# Antibody replacements against a lipoyl-binding domain

The target is a lipoyl-binding domain-containing protein from Planctomycetia, possibly just one domain of it. The site, mostly loops with some strand, faces an antibody Fv.

Target sequence: MFYELNGQPRDVNVLDRALEPREVTRTKADPSDPLQVAAPMPGLVVNVAVQAGDRVGRGQKLLTMEAMKMETTLYAELEGRIAELFVKPGTQVQTGELVLRMERIAEEASAPAK

Starting Fv: VH: EVQLVESGGGLIQPGGSLRLSCAASGFTIRYSWMSWVRQAPGKGLEWVSVIDIGGNTFYADSVKGRFTISRDNSKNTLYLQMSSLRAEDTAVYYCARARNYTLLYWGQGTMVTVSS VL: DIQMTQSPFTLSASVGDRVTITCRASQSIGDNLNWYQQKPGKAPKLLIYAASKLLSGVPSRFSGSESGTDFTLTISSLQPEDFATYYCQQFSNFQITFGQGTKVEIK

Modelled complex:
Amino acid sequence: MFYELNGQPRDVNVLDRALEPREVTRTKADPSDPLQVAAPMPGLVVNVAVQAGDRVGRGQKLLTMEAMKMETTLYAELEGRIAELFVKPGTQVQTGELVLRMERIAEEASAPAK
Amino acid sequence: EVQLVESGGGLIQPGGSLRLSCAASGFTIRYSWMSWVRQAPGKGLEWVSVIDIGGNTFYADSVKGRFTISRDNSKNTLYLQMSSLRAEDTAVYYCARARNYTLLYWGQGTMVTVSS
Amino acid sequence: DIQMTQSPFTLSASVGDRVTITCRASQSIGDNLNWYQQKPGKAPKLLIYAASKLLSGVPSRFSGSESGTDFTLTISSLQPEDFATYYCQQFSNFQITFGQGTKVEIK
């Protein structure tokens, strides 16, 4: 599957104008911060399994997105709370764009920064 | 502390097969993006493969069909199965922990030499 | 298939010099570009992501910029520890491509 892509866009156009997001520019996630979750590829958010305020465990499903007939699920790298969602079903995203931000649970948040 | 230790390199003849291992510590590879990158002697970096947390795999054209990235979550270990090896596969192979195709932490590499 | 053309391949400079390294993408990649530093015998280290964003802990003398498909890494005042090889790296459509590298050598 991957190399039919060969680093070049297939003739797939993202054409969901009926669900076109009202959002302007989304920030690229800081790759050193596991609390900043980014889109791994260009695509359409299909389902969001969490909402702001939710407590999530390591490995918990966060959202599903679709590109080129493939579904990709994003999972939490660590335990935390959903601080902010930047996408909803129907949002078009680009690789590296921040889709949600987590925060550490209060007890962990008191640990010294490293 | 995040550490990545590659092993399994060595001298192999063209057409041969070899499996590289990357033992991870300080994090759980199940919940991380993992990548292989190689560097031929005196040359630049060449991306080889990536596996995401959902298990989707992606390969550079130069190795597609010959190399397979995989992981064993119970051993916290990433693998690169290489087959049909060619002289141009000679390189130091790095294991890297990635987020969204950004390669944050790198091992020190293992040397693979493909020569008659 | 996106190619990254990096220049120069080798650069001689003195401590204190301003150093500029350029990568050009063969087609539009937005800001999907990272910069890495590699010292001899060592693995690369990430310096800059999203074309211009400095990774935490990287000295502020490093900066990145973009104009269309041209990307620039600048070291404002070269330090002894900055003699290394620098790589740009793009990612798009499940593909990663590195530039060929720029070796910064002591003059």

All structures and binding outcomes here are predicted by computation, not measured. Numbering is sequential along each chain, with no antibody scheme applied. Each mutant is compared with the parent, the best design so far.

## Heavy-chain R99P, light-chain L55D and N93R

According to the prediction, this mutant binds far worse than the parent. Heavy-chain Arg99, in CDR-H3, hydrogen-bonds to the target's Pro31 backbone, packs against Pro31 and Pro34, and forms a salt bridge with Glu77. Both light-chain residues only graze the target. The mutant cannot be placed reliably; losing arginine's contacts is a plausible cause, though not isolated.

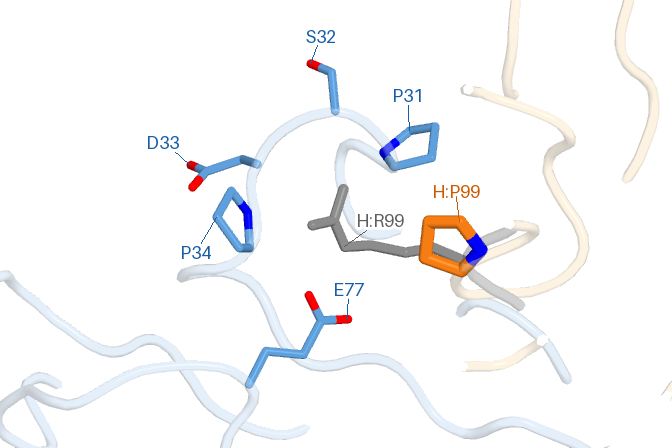
Heavy-chain R99P laid onto the parent's pose, with the old side chain gray, the new one orange and target residues, including Pro31 and Glu77, blue. Throughout, dashed lines are the polar contacts of just the one model drawn; the discussion ignores those that don't recur across predictions.

## Heavy-chain N56Q and Y101W, light-chain G30Y

With these replacements, the Fv is predicted to grip far better, and it becomes the parent. In CDR-H3, Tyr101 rests on target Thr95, whereas Trp101 hydrogen-bonds to the Pro40 backbone. The pose shifts: heavy-chain Asn100 gains a bond to the target's Ala38 backbone and packing against Pro40, while light-chain Asn32 meets Thr95. Heavy-chain Gln56 only brushes the target, and light-chain Tyr30 makes no steady contact. No single replacement can be credited.

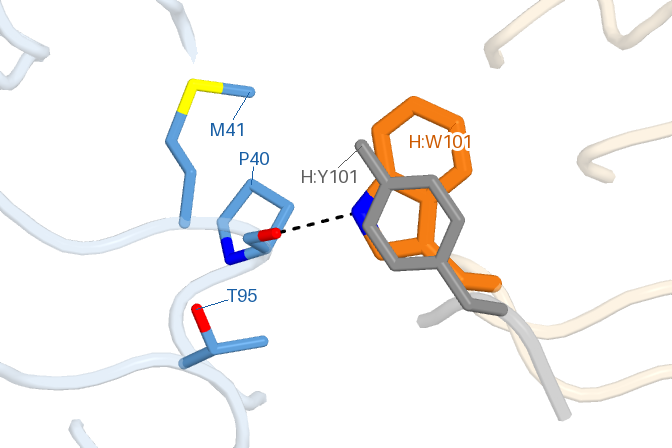
Heavy-chain Y101W beside target Pro40, Met41 and Thr95.

## Heavy-chain Y31I

Y31I leaves the modelled hold far looser. Tyr31, in CDR-H1, lies against target Arg58 and Gly59; isoleucine touches Gly59 and Glu77 instead. The hydrogen bonds from heavy-chain Thr28 to Arg58 and Asn100 to Ala38 also disappear. A flat ring probably suits the arginine better than a short, branched side chain.

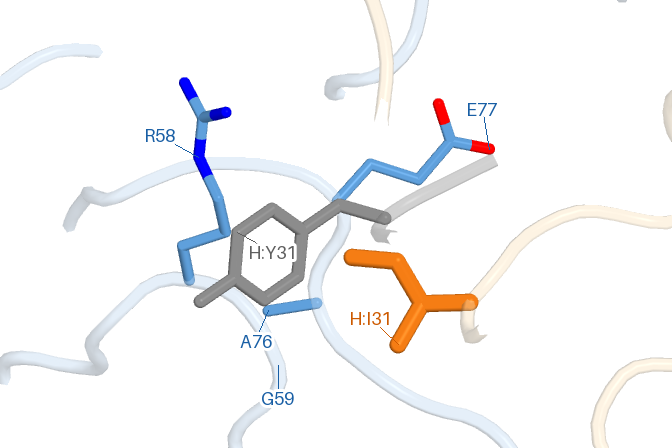
Heavy-chain Y31I beside target Arg58, Gly59 and Glu77.

## Heavy-chain T28D

T28D is a probable improvement in computed binding and is carried forward. Thr28, in CDR-H1, hydrogen-bonds to target Arg58, which aspartate hardly reaches. Light-chain Asn32 also loses its bond to target Lys28. These contacts do not explain the gain, though longer-range attraction between aspartate and arginine might.

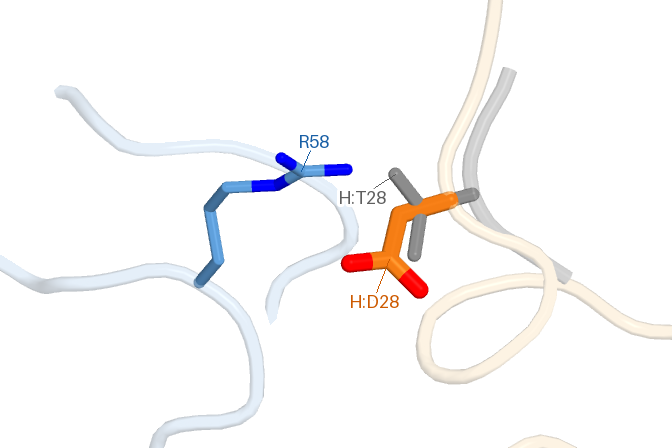
Heavy-chain T28D beside target Arg58.

## Heavy-chain R99K

Under R99K, predicted binding is worse. Lysine keeps the salt bridge to target Glu77 and the packing on Pro31, but loses Pro34 and bonds to the backbone of Gln36 instead of Pro31. Charge alone seems insufficient: arginine's broad guanidinium group may serve both polar partners more effectively.

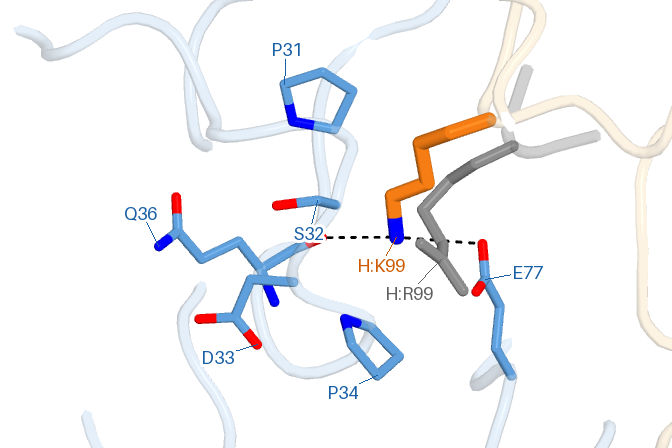
Heavy-chain R99K beside target Pro31, Pro34, Gln36 and Glu77.

## Light-chain A50W

In this Fv, A50W does not appreciably alter predicted binding. Ala50, in CDR-L2, touches target Lys28. In a shifted pose, tryptophan adds Thr95, Gly96 and a hydrogen bond to the Ala29 backbone. The bulk is accommodated without evident benefit, and alanine stays.

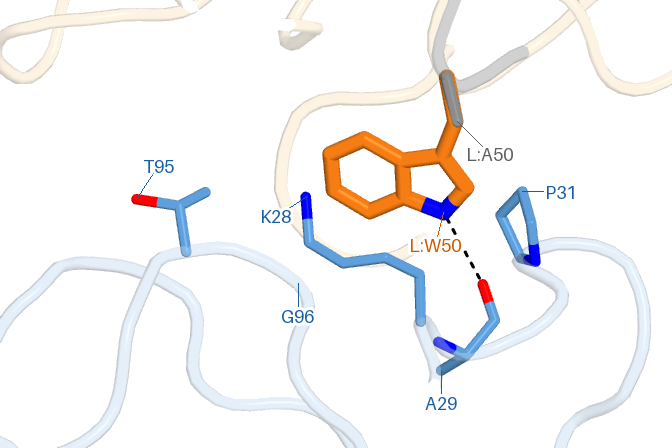
Light-chain A50W, with the parent laid onto the new pose, beside target Lys28, Ala29 and Thr95.

## Heavy-chain W101S

The W101S mutant is predicted to bind worse than the parent. Tryptophan's bond to the target's Pro40 backbone is lost, and serine only skims Ala39, Thr95 and Gly96. As the pose shifts, heavy-chain Asn100 leaves Pro40 for target Ala29, Pro31 and Gln36. The indole may both supply a hydrogen bond and position the loop.

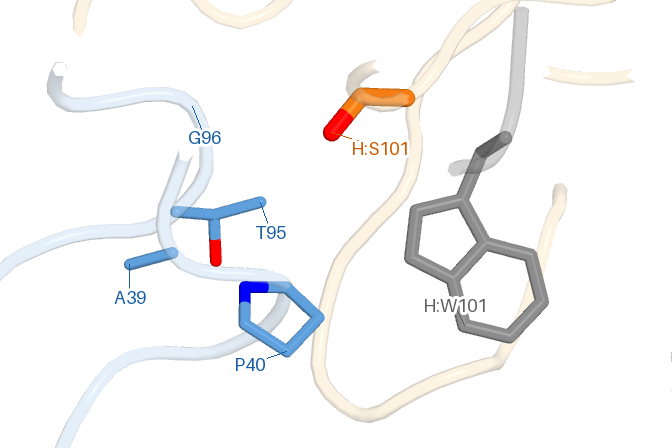
Heavy-chain W101S beside target Ala39, Pro40 and Thr95.

## Heavy-chain R99Y

With R99Y, the Fv is expected to grip far worse. Arginine engages target Pro31, Pro34 and Glu77, while the mutant has no dependable placement. Neutral tyrosine cannot form the salt bridge, which may explain why it fares worse than lysine.

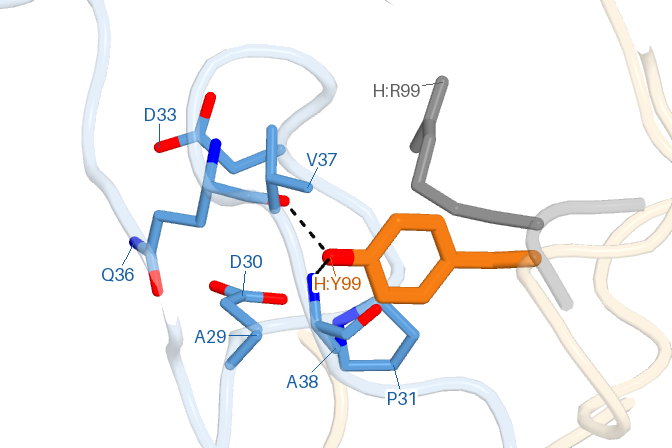
Heavy-chain R99Y beside target Pro31, Gln36 and Ala38.

## Heavy-chain R99F, light-chain N32I and Y49H

These replacements leave the predicted hold far looser. In the parent, light-chain Asn32 meets target Thr95, and framework Tyr49 covers Asp30 and Pro31. The mutant's pose is too uncertain to read. Losing heavy-chain Arg99 could be enough, given R99Y, but the other changes may contribute.

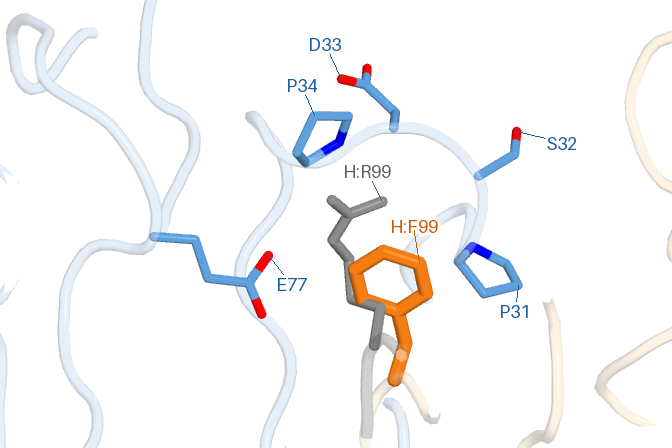
Heavy-chain R99F beside target Pro31, Pro34 and Glu77.

## Light-chain K53R

K53R is a probable wash in computed binding. Lys53, in CDR-L2, packs against target Lys28. Arginine keeps that contact and adds a bond to its backbone, but the pose shifts and light-chain Ala50 loses Lys28. Gain and loss may cancel, and the parent stands.

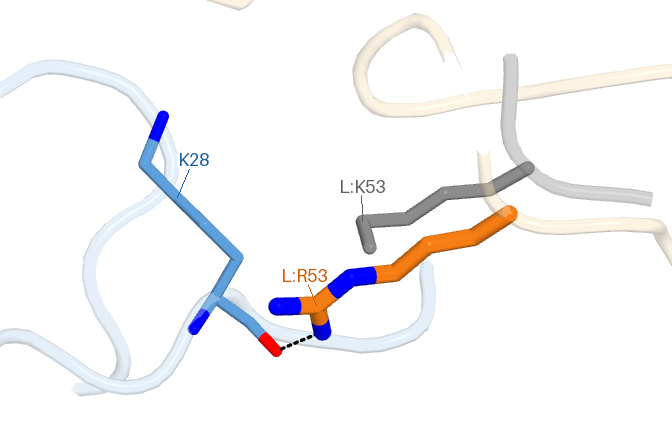
Light-chain K53R beside target Lys28.

## Heavy-chain Q56T

Under Q56T, modelled binding is essentially unaffected. Gln56, in CDR-H2, only grazes target Met70 and Thr72, and threonine has no lasting contact. This position appears to contribute little; glutamine stays.

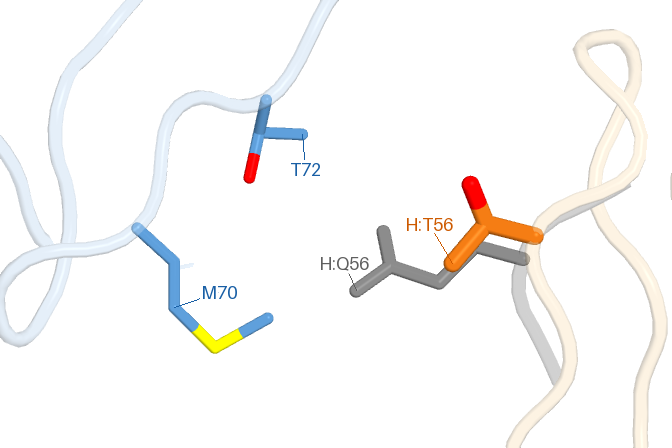
Heavy-chain Q56T beside target Met70 and Thr72.

## Light-chain F94Y

In this Fv, F94Y leaves predicted binding about the same. Phe94, in CDR-L3, rests on target Met41. Tyrosine keeps this contact, reaches Met68 and Met70, and hydrogen-bonds to the Ala67 backbone. The shared ring may be what matters, and phenylalanine is retained.

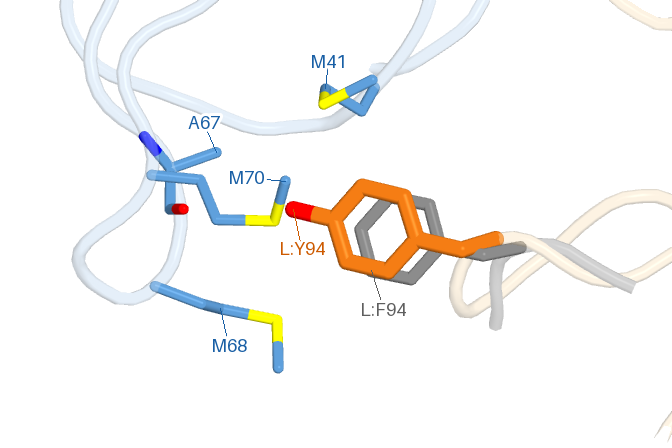
Light-chain F94Y beside target Met41, Ala67, Met68 and Met70.

## Light-chain Y49K

According to the prediction, the Y49K mutant binds far worse. Tyrosine packs against target Asp30 and Pro31. Lysine still touches Pro31 and gains a salt bridge to Asp30 and a hydrogen bond to Ser32, while the pose shifts and light-chain Ala50 loses target Lys28. Polar contacts must repay the cost of shedding water, and these apparently cannot replace the ring.

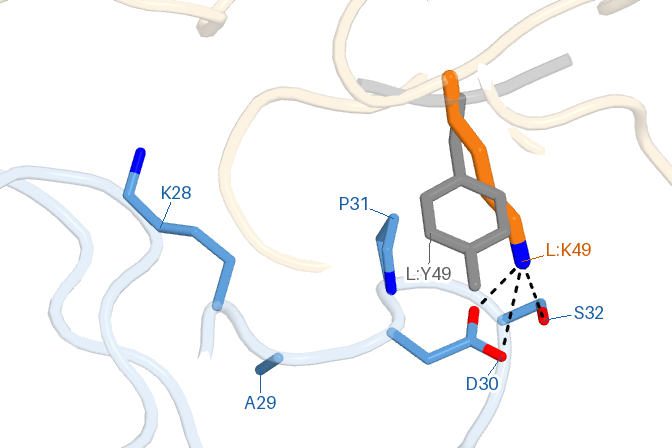
Light-chain Y49K beside target Asp30, Pro31 and Ser32.

## Heavy-chain T102V

With T102V, the computed grip is far worse. Both side chains at this CDR-H3 position pack against target Pro31, although light-chain Asn32 loses Thr95 in the mutant. Valine swaps a hydroxyl for a methyl, so polarity may matter to the loop, but the contacts do not explain so large a drop.

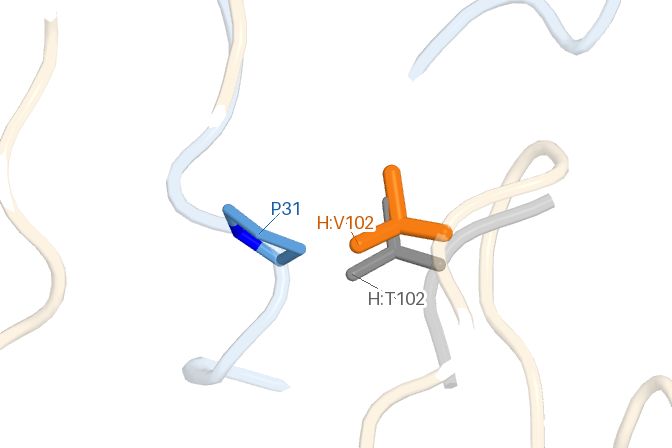
Heavy-chain T102V beside target Pro31.

## Heavy-chain Y31V, I53L and N100G

Together these leave the modelled hold far looser. In the parent, Tyr31 covers target Arg58, Gly59 and Glu77, Ile53 in CDR-H2 meets target Tyr75, and Asn100 engages target Ala38 and Pro40. No reliable pose emerges for the mutant. Losing the ring or the amide could hurt, but the effects cannot be separated.

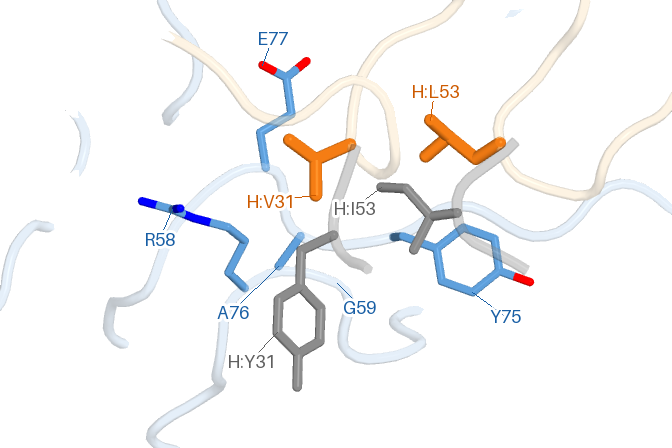
Heavy-chain Y31V and I53L beside target Arg58, Tyr75 and Glu77.

## Heavy-chain Y31F and R97Q, light-chain Y49H

This combination is a probable impairment of computed binding. Heavy-chain Phe31 keeps target Arg58 and Gly59 but loses Glu77, which position 97 only brushes before and after. Light-chain His49 keeps target Pro31 but loses Asp30. Reduced packing by the smaller side chains may be responsible, as may the lost positive charge near Glu77.

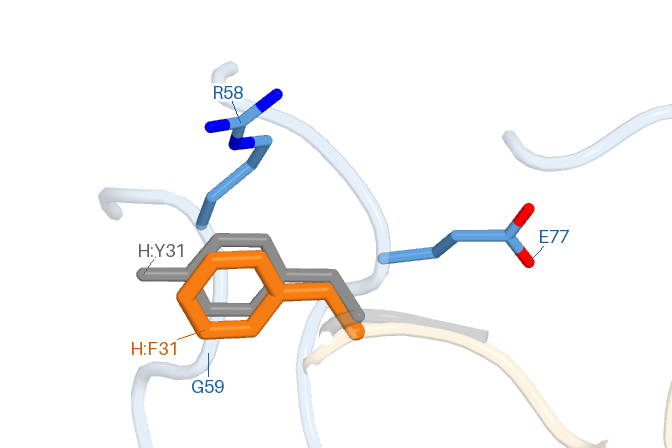
Heavy-chain Y31F beside target Arg58, Gly59 and Glu77.

## Light-chain D31E

Under D31E, predicted binding is about unchanged. Asp31, in CDR-L1, forms a salt bridge with target Lys28. In a shifted pose, the longer glutamate pairs with target Arg10, and light-chain Asn32 regains its bond to Lys28. The exchange appears even, and aspartate stays.

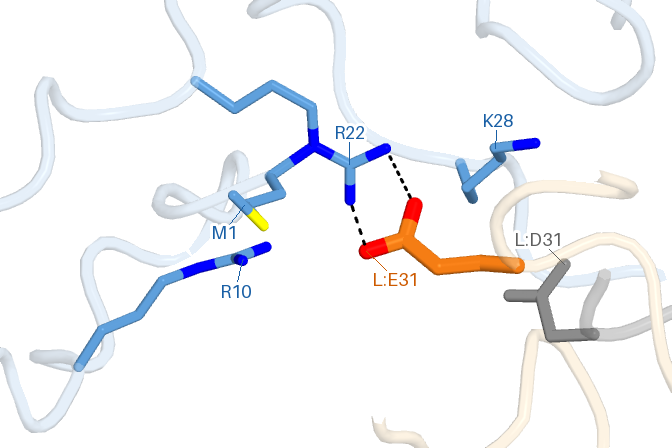
Light-chain D31E beside target Arg10 and Lys28.

## The resulting Fv

The best design carries heavy-chain T28D, N56Q and Y101W with light-chain G30Y. It is predicted to bind far better than the starting Fv, with a confidently modelled interface.

Final Fv: VH: EVQLVESGGGLIQPGGSLRLSCAASGFDIRYSWMSWVRQAPGKGLEWVSVIDIGGQTFYADSVKGRFTISRDNSKNTLYLQMSSLRAEDTAVYYCARARNWTLLYWGQGTMVTVSS VL: DIQMTQSPFTLSASVGDRVTITCRASQSIYDNLNWYQQKPGKAPKLLIYAASKLLSGVPSRFSGSESGTDFTLTISSLQPEDFATYYCQQFSNFQITFGQGTKVEIK

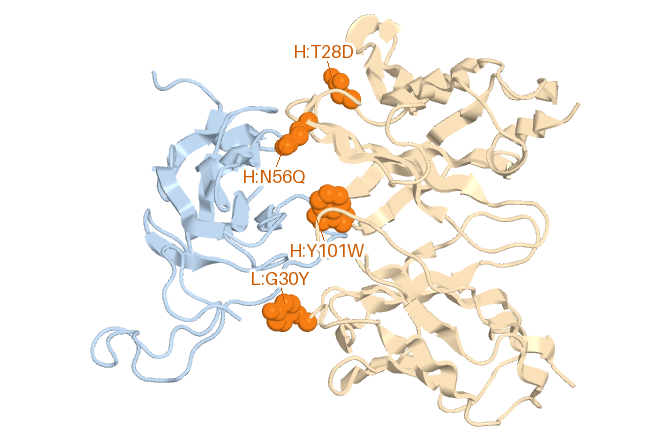
The whole final complex, with the target pale blue, the Fv pale orange and the side chains that differ from the start as orange spheres.

## What this target wants from a binder

The predictions favor an interface built around heavy-chain CDR-H3. Arginine at 99 links target Pro31 and Glu77, tryptophan at 101 bonds to the Pro40 backbone, and threonine at 102 sits against Pro31. Heavy-chain Asn100 adds a backbone bond, though it is never tested alone.

Around this loop, the predictions favor tyrosine at heavy-chain 31, against target Arg58, and at light-chain 49, against target Asp30 and Pro31. Aspartate is preferred to threonine at heavy-chain 28. Heavy-chain 56 and light-chain 31, 50, 53 and 94 tolerate the replacements tried, but extra contacts there bring no clear predicted gain.

The changes to avoid are replacing heavy-chain Arg99, even with lysine, shrinking Trp101 to serine, exchanging Thr102 for valine, and trading either tyrosine for a branched or charged side chain.